Target, a bacterial polymerase beta nucleotidyltransferase domain-containing protein: MSIEDDLTQTVLAAYPDTQAIYLFGSWGTEDEWPTSDLDMAVLLPPKQAKDVNFWAWMDLAMRLEAIIHKKVDLLNVRQVSTVFQKEVIMADRRIYTGNEYAADEFEMLTLSFYQKLNQERAEILADGLQSGRFYL

Starting antibody Fv: VH: EVQLVQSGAEVKKPGASVKVSCKASGYDIRYYIMHWVRQAPGQGLEWIGGIYPGRGTAVYRRKFQGRVTMTADTSTSTVYMELSSLRSEDTAVYYCARQESVNTRLVWGQGTLVTVSS VL: DVQVTQSPSSLSASVGDRVTITCRSSQSALYSSGRNYLSWYLHKPGKAPQLLIYEASTRASGVPDRFSGSGSGTDFTLTISSLQPEDFATYYCMQAGYETWTFGQGTKVEIK

Modelled complex:
């Protein structure tokens, strides 16, 4: 079995209703360093995502670390900022799909909201440059 | 095969500190949360906090915040709990307990009696 | 902080008796997954606590069938269907909350 299959089965044992699992960051890429963390995101159903138990989540992270022998940064991806959600989706590394509609919807809504946020930031920056005032 | 062996009984005076050790065998402590729980005479069990030894991250019950420090030495497979500014109310048996699964199953050490008396 | 209250605080019983202990929490132990993060422990003086029940109703490995757990949310029950000599002990429920763990105050089961 691949290491990704082992990671996936470990997540599913803890959260069988998982809608998708993503890898992001440098692990498994050309940019990986020997000390690189494994960055992993789990898409849970909206209600489950809102009430994740901290100790259960940490236990899952440790089960994953025991497999990979690296630090695991495990994200409850519905509950993090849009910027982090975009980073996860833009890595284009969805290694498991448990509910294709839910995963596709999440990705579409995240990208739509991120594009709107970027337009608002671009407008602020443009106004600053025109006025001679730069907002950092 | 998993064993948690704690340090021996201690007698302390009020205002002192105590450091209880929990030596683990049969597994790699980096990958399992270790909890500390105590029982004072005539009282029930009381959770003190927990540590993730692989990261050194600890969470403490608010009652103990500022008086407790949990640390780990992965090279010796040993977890420590230090409780400072001891009071007579801190007289208790102190247990380390390894979290075995997401459903809060624990494997317990044998306990360490700490007596605080003037 | 989460409050977990057991009832009764103590009881006297004879071998063969049915014993019921209740546990009530100020914060629901039920998660959207359908899991209740509530456990029951048996504790004897000089021994480490022993897990009896986890996830409200699942018996731990090696625990006799006479022990059963029930309930959900904020109200939970441990039942011992026919008390045995080795069952005289103090029983605790424990809730694994969002960030902290809370034990009930305990129920001491004594021989009549």
């Amino acid at each position: 079995m691949s290491i990704e299959d082992d990671l996936t089965q470990t997540v599913l044992a803890a959260y069988p209703d998982t809608q998708a699992i993503y890898l992001f960051g440098s692990w498994g890429t050309e940019d990986e360093w020997p000390t690189s963390d494994l960055d992993m995101a789990v898409l849970l159903p909206p209600k489950q995502a809102k009430d994740v138990n901290f100790w259960a989540w940490m236990d899952l992270a440790m089960r994953l670390e025991a497999i990979i022998h690296k630090k695991v940064d495990l994200l409850n991806v519905r509950q993090v900022s849009t910027v982090f959600q975009k980073e996860v989706i833009m890595a284009d590394r969805r290694i498991y799909t448990g509910n294709e509609y839910a995963a596709d919807e999440f990705e579409m809504l995240t990208l739509s909201f991120y594009q709107k946020l970027n337009q608002e930031r671009a407008e602020i920056l443009a106004d600053g440059l025109q006025s001679g005032r730069f907002y950092l | 095969e998993v064993q948690l062996v704690q340090s021996g009984a201690e007698v302390k005076k009020p205002g002192a500190s105590v450091k209880v050790s929990c030596k683990a065998s049969g597994y790699d402590i980096r990958y399992y949360i270790m909890h500390w729980v105590r029982q004072a005479p005539g009282q029930g069990l009381e959770w003190i906090g927990g540590i993730y030894p692989g990261r050194g991250t600890a969470v403490y019950r608010r009652k103990f915040q500022g008086r407790v420090t949990m640390t780990a030495d992965t090279s010796t497979s040993t977890v420590y709990m230090e409780l400072s500014s001891l009071r007579s109310e801190d007289t208790a048996v102190y247990y380390c307990a390894r979290q075995e699964s997401v459903n809060t199953r624990l494997v317990w050490g044998q306990g360490t009696l700490v007596t605080v008396s003037s | 902080d989460v409050q977990v209250t057991q009832s009764p605080s103590s009881l006297s019983a004879s071998v063969g008796d049915r014993v019921t202990i209740t546990c009530r929490s100020s914060q629901s132990a039920l998660y959207s997954s359908g899991r209740n993060y509530l456990s029951w422990y048996l504790h004897k003086p000089g021994k480490a606590p022993q897990l009896l029940i986890y996830e409200a109703s699942t018996r731990a490995s090696g625990v006799p069938d006479r022990f059963s757990g029930s309930g959900s949310g904020t109200d939970f029950t441990l039942t011992i269907s026919s008390l045995q000599p080795e069952d005289f002990a103090t029983y605790y429920c424990m809730q694994a909350g969002y960030e902290t763990w809370t034990f009930g105050q305990g129920t001491k089961v004594e021989i009549k």

The site centers on a helical stretch of the target, with hydrophobic Phe54, Trp55, Met58 and Met62 among charged Asp59, Arg63 and Glu65. A loop carrying Asp51 and Asn53 precedes it. Binder residues are marked VH or VL, unmarked residues belong to the target, and numbering is sequential along each chain. All structures and binding outcomes here are computed rather than measured.

## Round 1: VH Val102Asn

Compared with the starting design, our first baseline, VH Val102Asn shows about the same predicted affinity. The CDR-H3 valine rests against Ala56 and Asp59 and hydrogen-bonds to Asp59 through its backbone. Asparagine only grazes Asp59, so those contacts seem dispensable. Ties leave the baseline unchanged.

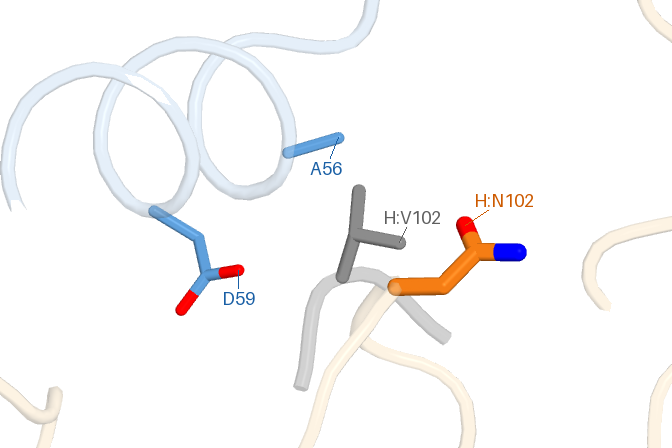
VH Val102Asn, with the old side chain gray, the new one orange, and target Ala56 and Asp59 blue. Only one of the repeated predictions is pictured each time, with dashes for its possible hydrogen bonds; the text follows the consensus of the predictions, so the two can differ.

## Round 2: VL Glu99Phe

In the modelled complex, VL Glu99Phe is predicted to bind less favorably than the baseline and is dropped. The CDR-L3 glutamate makes a backbone hydrogen bond to Trp55. Phenylalanine cannot be placed reliably, perhaps because its ring is hard to accommodate here.

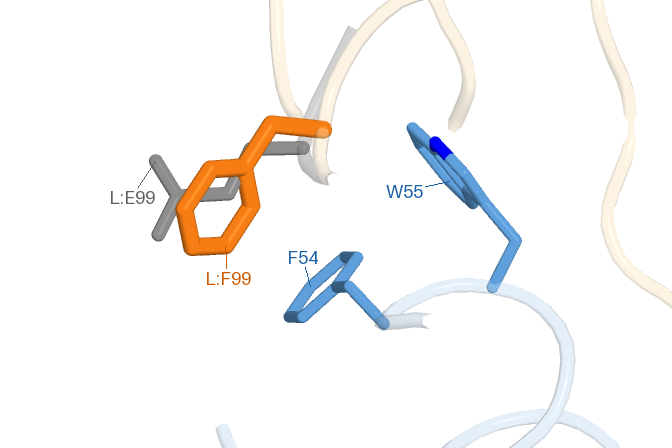
VL Glu99Phe beside target Phe54 and Trp55.

## Round 3: VH Ser101His

The predicted effect of VH Ser101His is neutral, so serine stays. Both residues merely brush Asp59 from CDR-H3, and the larger ring finds no new partner.

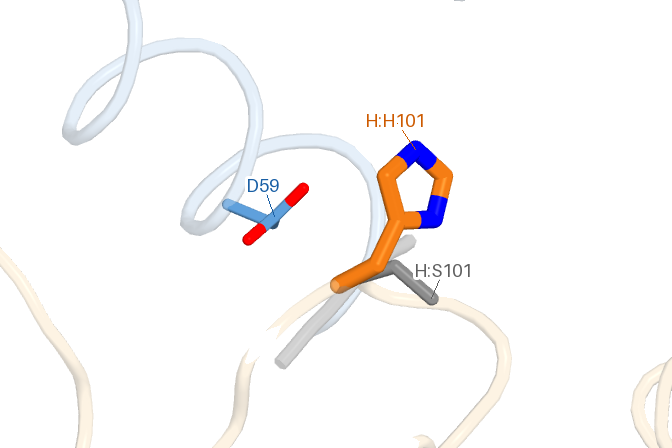
VH Ser101His beside target Asp59.

## Round 4: VH His35Ser

In this binder, VH His35Ser hardly alters predicted binding and is not kept. The CDR-H1 histidine lies against Trp55, while serine makes no lasting contact. The hydrogen bond from VH Tyr32 to Arg63 also disappears, suggesting that neither interaction is essential.

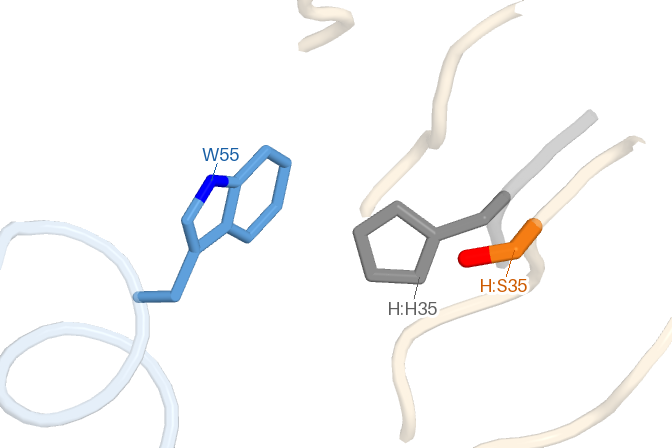
VH His35Ser beside target Trp55.

## Round 5: VH Tyr32Gln

VH Tyr32Gln is predicted to give a worse binder, so tyrosine stays. This CDR-H1 residue packs against Arg63 and hydrogen-bonds to it, whereas glutamine's placement is uncertain. Since round 4 loses that bond without evident cost, the aromatic packing may matter more.

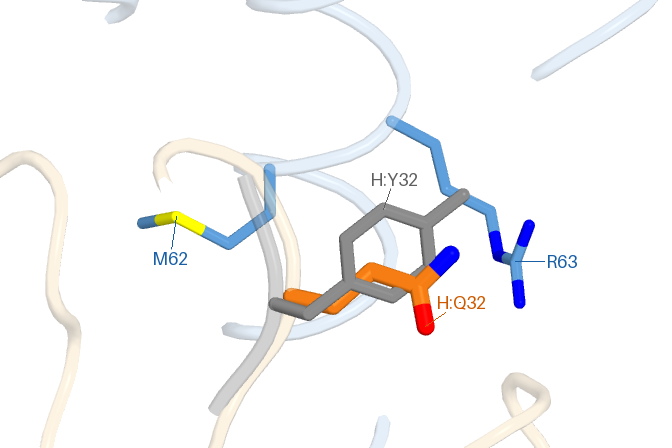
VH Tyr32Gln beside target Met62 and Arg63.

## Round 6: VL Glu99Asp

Grafting VL Glu99Asp onto the baseline leaves its predicted grip about the same, and glutamate stays. Aspartate loses the backbone bond to Trp55 and only skims it and Phe54. The setback in round 2 may therefore reflect added bulk or lost charge more than that bond.

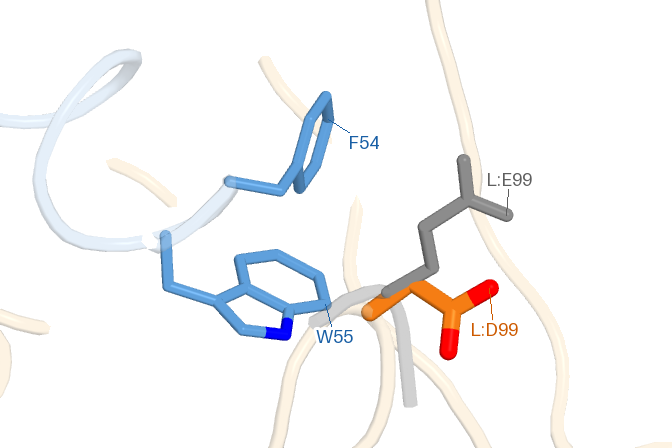
VL Glu99Asp beside target Phe54 and Trp55.

## Round 7: VL Tyr31Trp/Arg35Ser

Relative to the baseline, VL Tyr31Trp/Arg35Ser shows a predicted loss of affinity and is set aside. In CDR-L1, the tyrosine covers Asp51, Val52 and Asn53, hydrogen-bonding to the last, and the arginine bonds to the Ala14 backbone. The variant yields no trustworthy geometry, and neither change can be blamed alone.

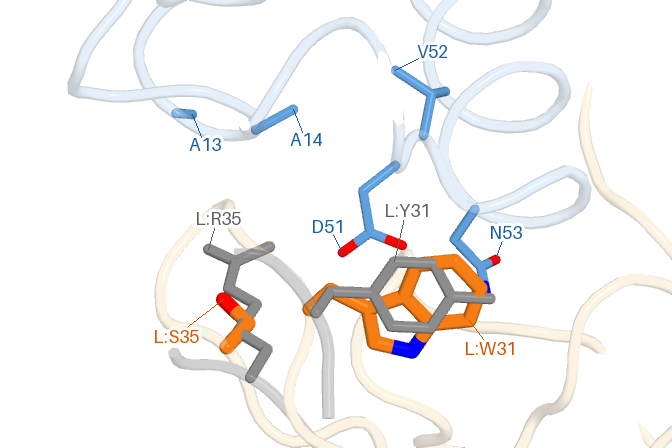
VL Tyr31Trp/Arg35Ser with target Ala14, Asp51, Val52 and Asn53.

## Round 8: VL Ser32Arg/Tyr98Leu

In the modelled complex, VL Ser32Arg/Tyr98Leu has less favorable predicted binding than the baseline and is discarded. The CDR-L1 serine touches Lys47 and Gln48 and hydrogen-bonds to Asp51 and the Lys47 backbone. The CDR-L3 tyrosine leans on Asp51 and bonds backbone to backbone with Phe54. Neither replacement is placed with confidence. Crowding or repulsion near Lys47 is plausible, as is the loss of aromatic packing.

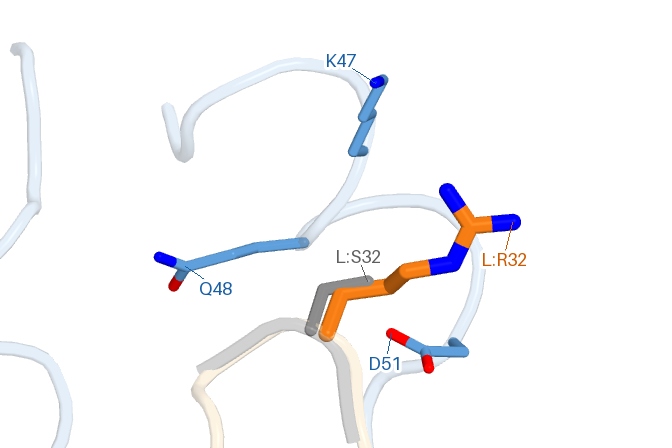
VL Ser32Arg beside target Lys47, Gln48 and Asp51.

## Round 9: VL Tyr37Arg

For VL Tyr37Arg, the computed call is unfavorable, and tyrosine stays. Its CDR-L1 ring sits against Asn53 and Ala56. Arginine has no dependable modelled position, and a flexible, charged chain may be a poor substitute for that flat surface.

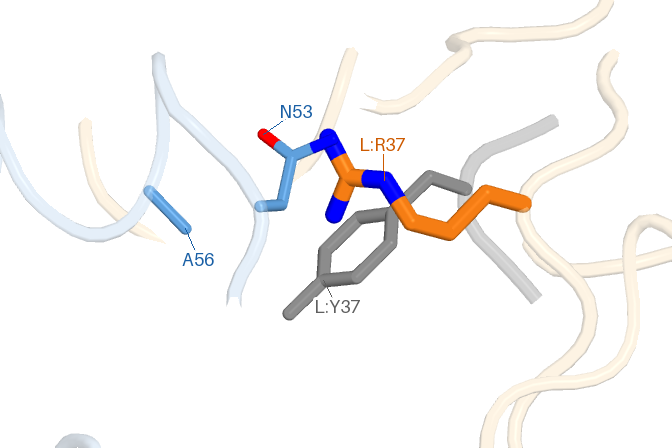
VL Tyr37Arg beside target Asn53 and Ala56.

## Round 10: VH Ser101Gly/VL Ser32Gly

VH Ser101Gly/VL Ser32Gly boosts predicted binding and becomes the baseline. The VH glycine, like serine, scarcely reaches Asp59. The VL glycine keeps only the backbone bond to Asp51, giving up the side-chain bond and the contacts with Lys47 and Gln48. VL Glu99 also loses its bond to Trp55. These losses do not explain the gain. Glycine may let the loops settle more comfortably, but neither change is tested alone.

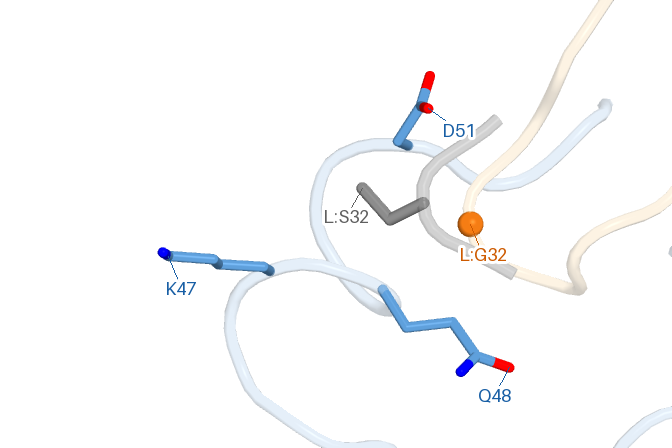
VL Ser32Gly beside target Lys47, Gln48 and Asp51.

## Round 11: VL Trp101Ile

Adding VL Trp101Ile improves the baseline's predicted grip, and the change is carried forward. Both CDR-L3 residues pack against Trp55. With isoleucine, the backbones of VL Gly97 and VL Thr100 gain hydrogen bonds to Trp55, while VH Val59 loses touch with it. A smaller hydrophobic side chain may let the loop close around the target's ring.

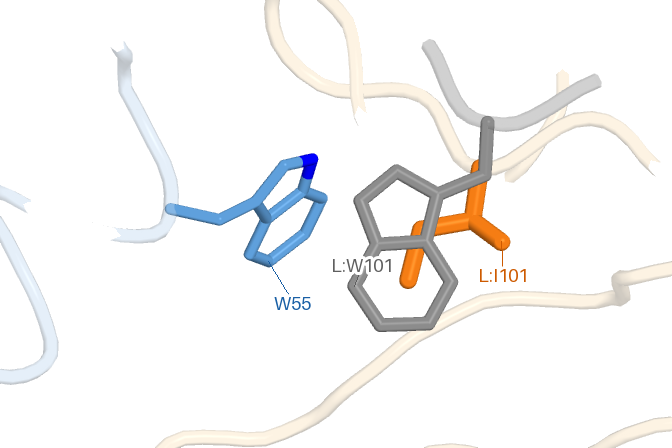
VL Trp101Ile beside target Trp55.

## Round 12: VL Tyr31Val/Thr100Ile

Against the new baseline, VL Tyr31Val/Thr100Ile shows little change in predicted affinity and is not adopted. Valine retains the tyrosine's contact with Asp51 but misses Val52 and Asn53. Isoleucine makes no steady contact, and the backbone bonds gained in round 11 vanish. New packing may compensate: VH Val59 meets Phe54 and Trp55, and VL Ser33 meets Tyr15.

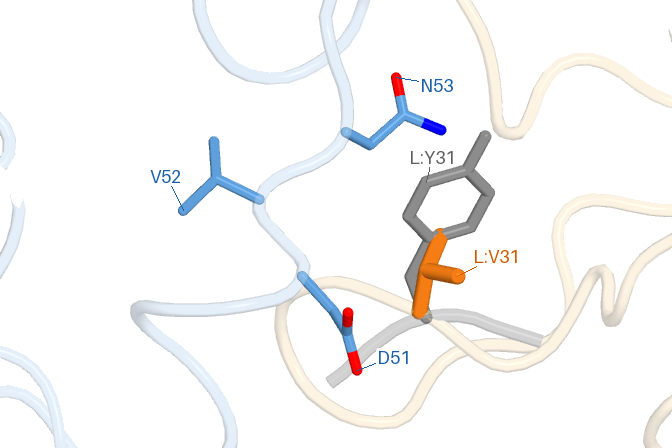
VL Tyr31Val beside target Asp51, Val52 and Asn53.

## Round 13: VH Tyr52Asn

As modelled, VH Tyr52Asn binds more favorably and becomes the baseline. Before the change, the CDR-H2 tyrosine lies against Phe54, Trp55 and Met58. Asparagine touches Met62 instead. VH Ile33 gains contact with Met62 as VH Arg55 loses it, VH Val59 reaches Phe54, and VL Ser33 reaches Tyr15. Removing the ring may allow its neighbors to sit better on the helix.

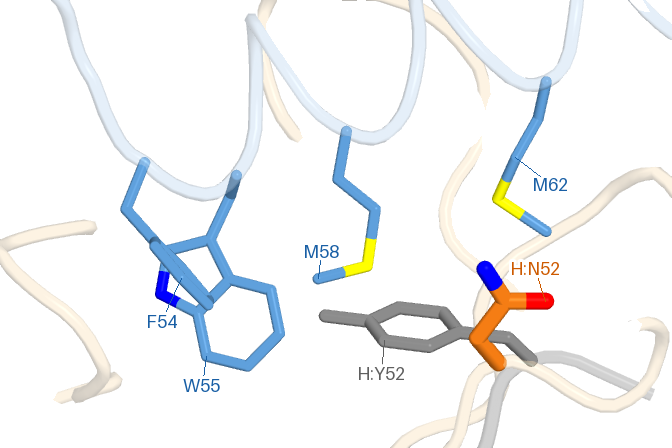
VH Tyr52Asn with target Phe54, Trp55, Met58 and Met62.

## Round 14: VH Val102Tyr

The prediction for VH Val102Tyr is neutral, so valine stays. Tyrosine keeps the Ala56 contact and the backbone bond to Asp59, but trades packing against Asp59 for Ala14. VL Gly32 loses its bond to Asp51, and VL Ser33 leaves Tyr15. Together with round 1, this suggests a tolerant position.

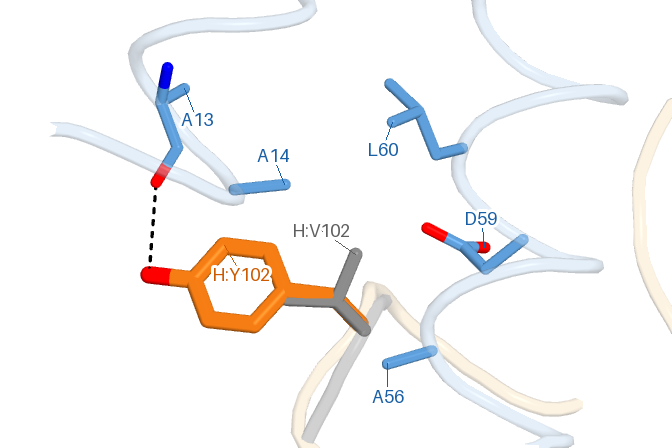
VH Val102Tyr with target Ala14, Ala56 and Asp59.

## Round 15: VL Leu30Thr

VL Leu30Thr leaves computed binding essentially unaltered and is not retained. Either CDR-L1 residue makes only glancing contact with Asp51, which may explain the indifference. Nearby, VL Tyr31 regains a hydrogen bond to Asn53, and VL Ser33 shifts from Tyr15 to Gln48.

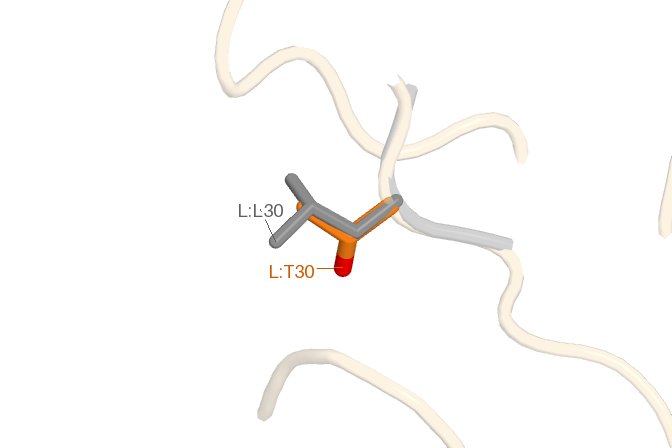
VL Leu30Thr, with no target residue close enough to be drawn.

## The resulting design

The best design comes from round 13 and combines VH Tyr52Asn/Ser101Gly with VL Ser32Gly/Trp101Ile. It is predicted to bind far better than the start.

Final sequences: VH: EVQLVQSGAEVKKPGASVKVSCKASGYDIRYYIMHWVRQAPGQGLEWIGGINPGRGTAVYRRKFQGRVTMTADTSTSTVYMELSSLRSEDTAVYYCARQEGVNTRLVWGQGTLVTVSS VL: DVQVTQSPSSLSASVGDRVTITCRSSQSALYGSGRNYLSWYLHKPGKAPQLLIYEASTRASGVPDRFSGSGSGTDFTLTISSLQPEDFATYYCMQAGYETITFGQGTKVEIK

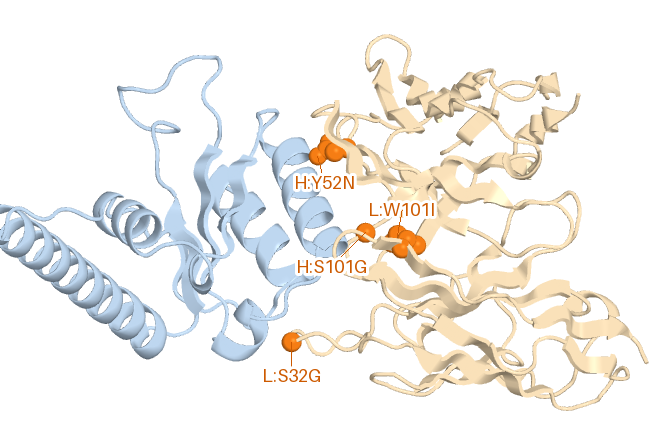
The final complex, with the target pale blue, the binder pale orange and the changed side chains as orange spheres.

## What the target wants

The predictions favor a close fit around Trp55, with packing from VH Ile33, VH Trp47 and VL Ile101 and hydrogen bonds from VH Gln99 and the CDR-L3 backbone. Smaller residues do better than the large aromatics at two nearby positions: isoleucine at VL 101 and asparagine at VH 52. Glycines at VH 101 and VL 32 are favored as a pair.

Tyrosine is preferred at VH 32, against Arg63, and at VL 37, against Asn53 and Ala56, though each faces only one alternative. VH Arg55 supplies a positive charge for Glu65 and Asp73, an interaction whose importance is untested. VH 102 and VL 30 accept the substitutions tried.

The predictions argue against phenylalanine at VL 99, where either acidic residue serves, and against the pairs VL Tyr31Trp/Arg35Ser and VL Ser32Arg/Tyr98Leu. Overall, they favor keeping the flanking tyrosines while reducing bulk at selected positions beside the hydrophobic helix.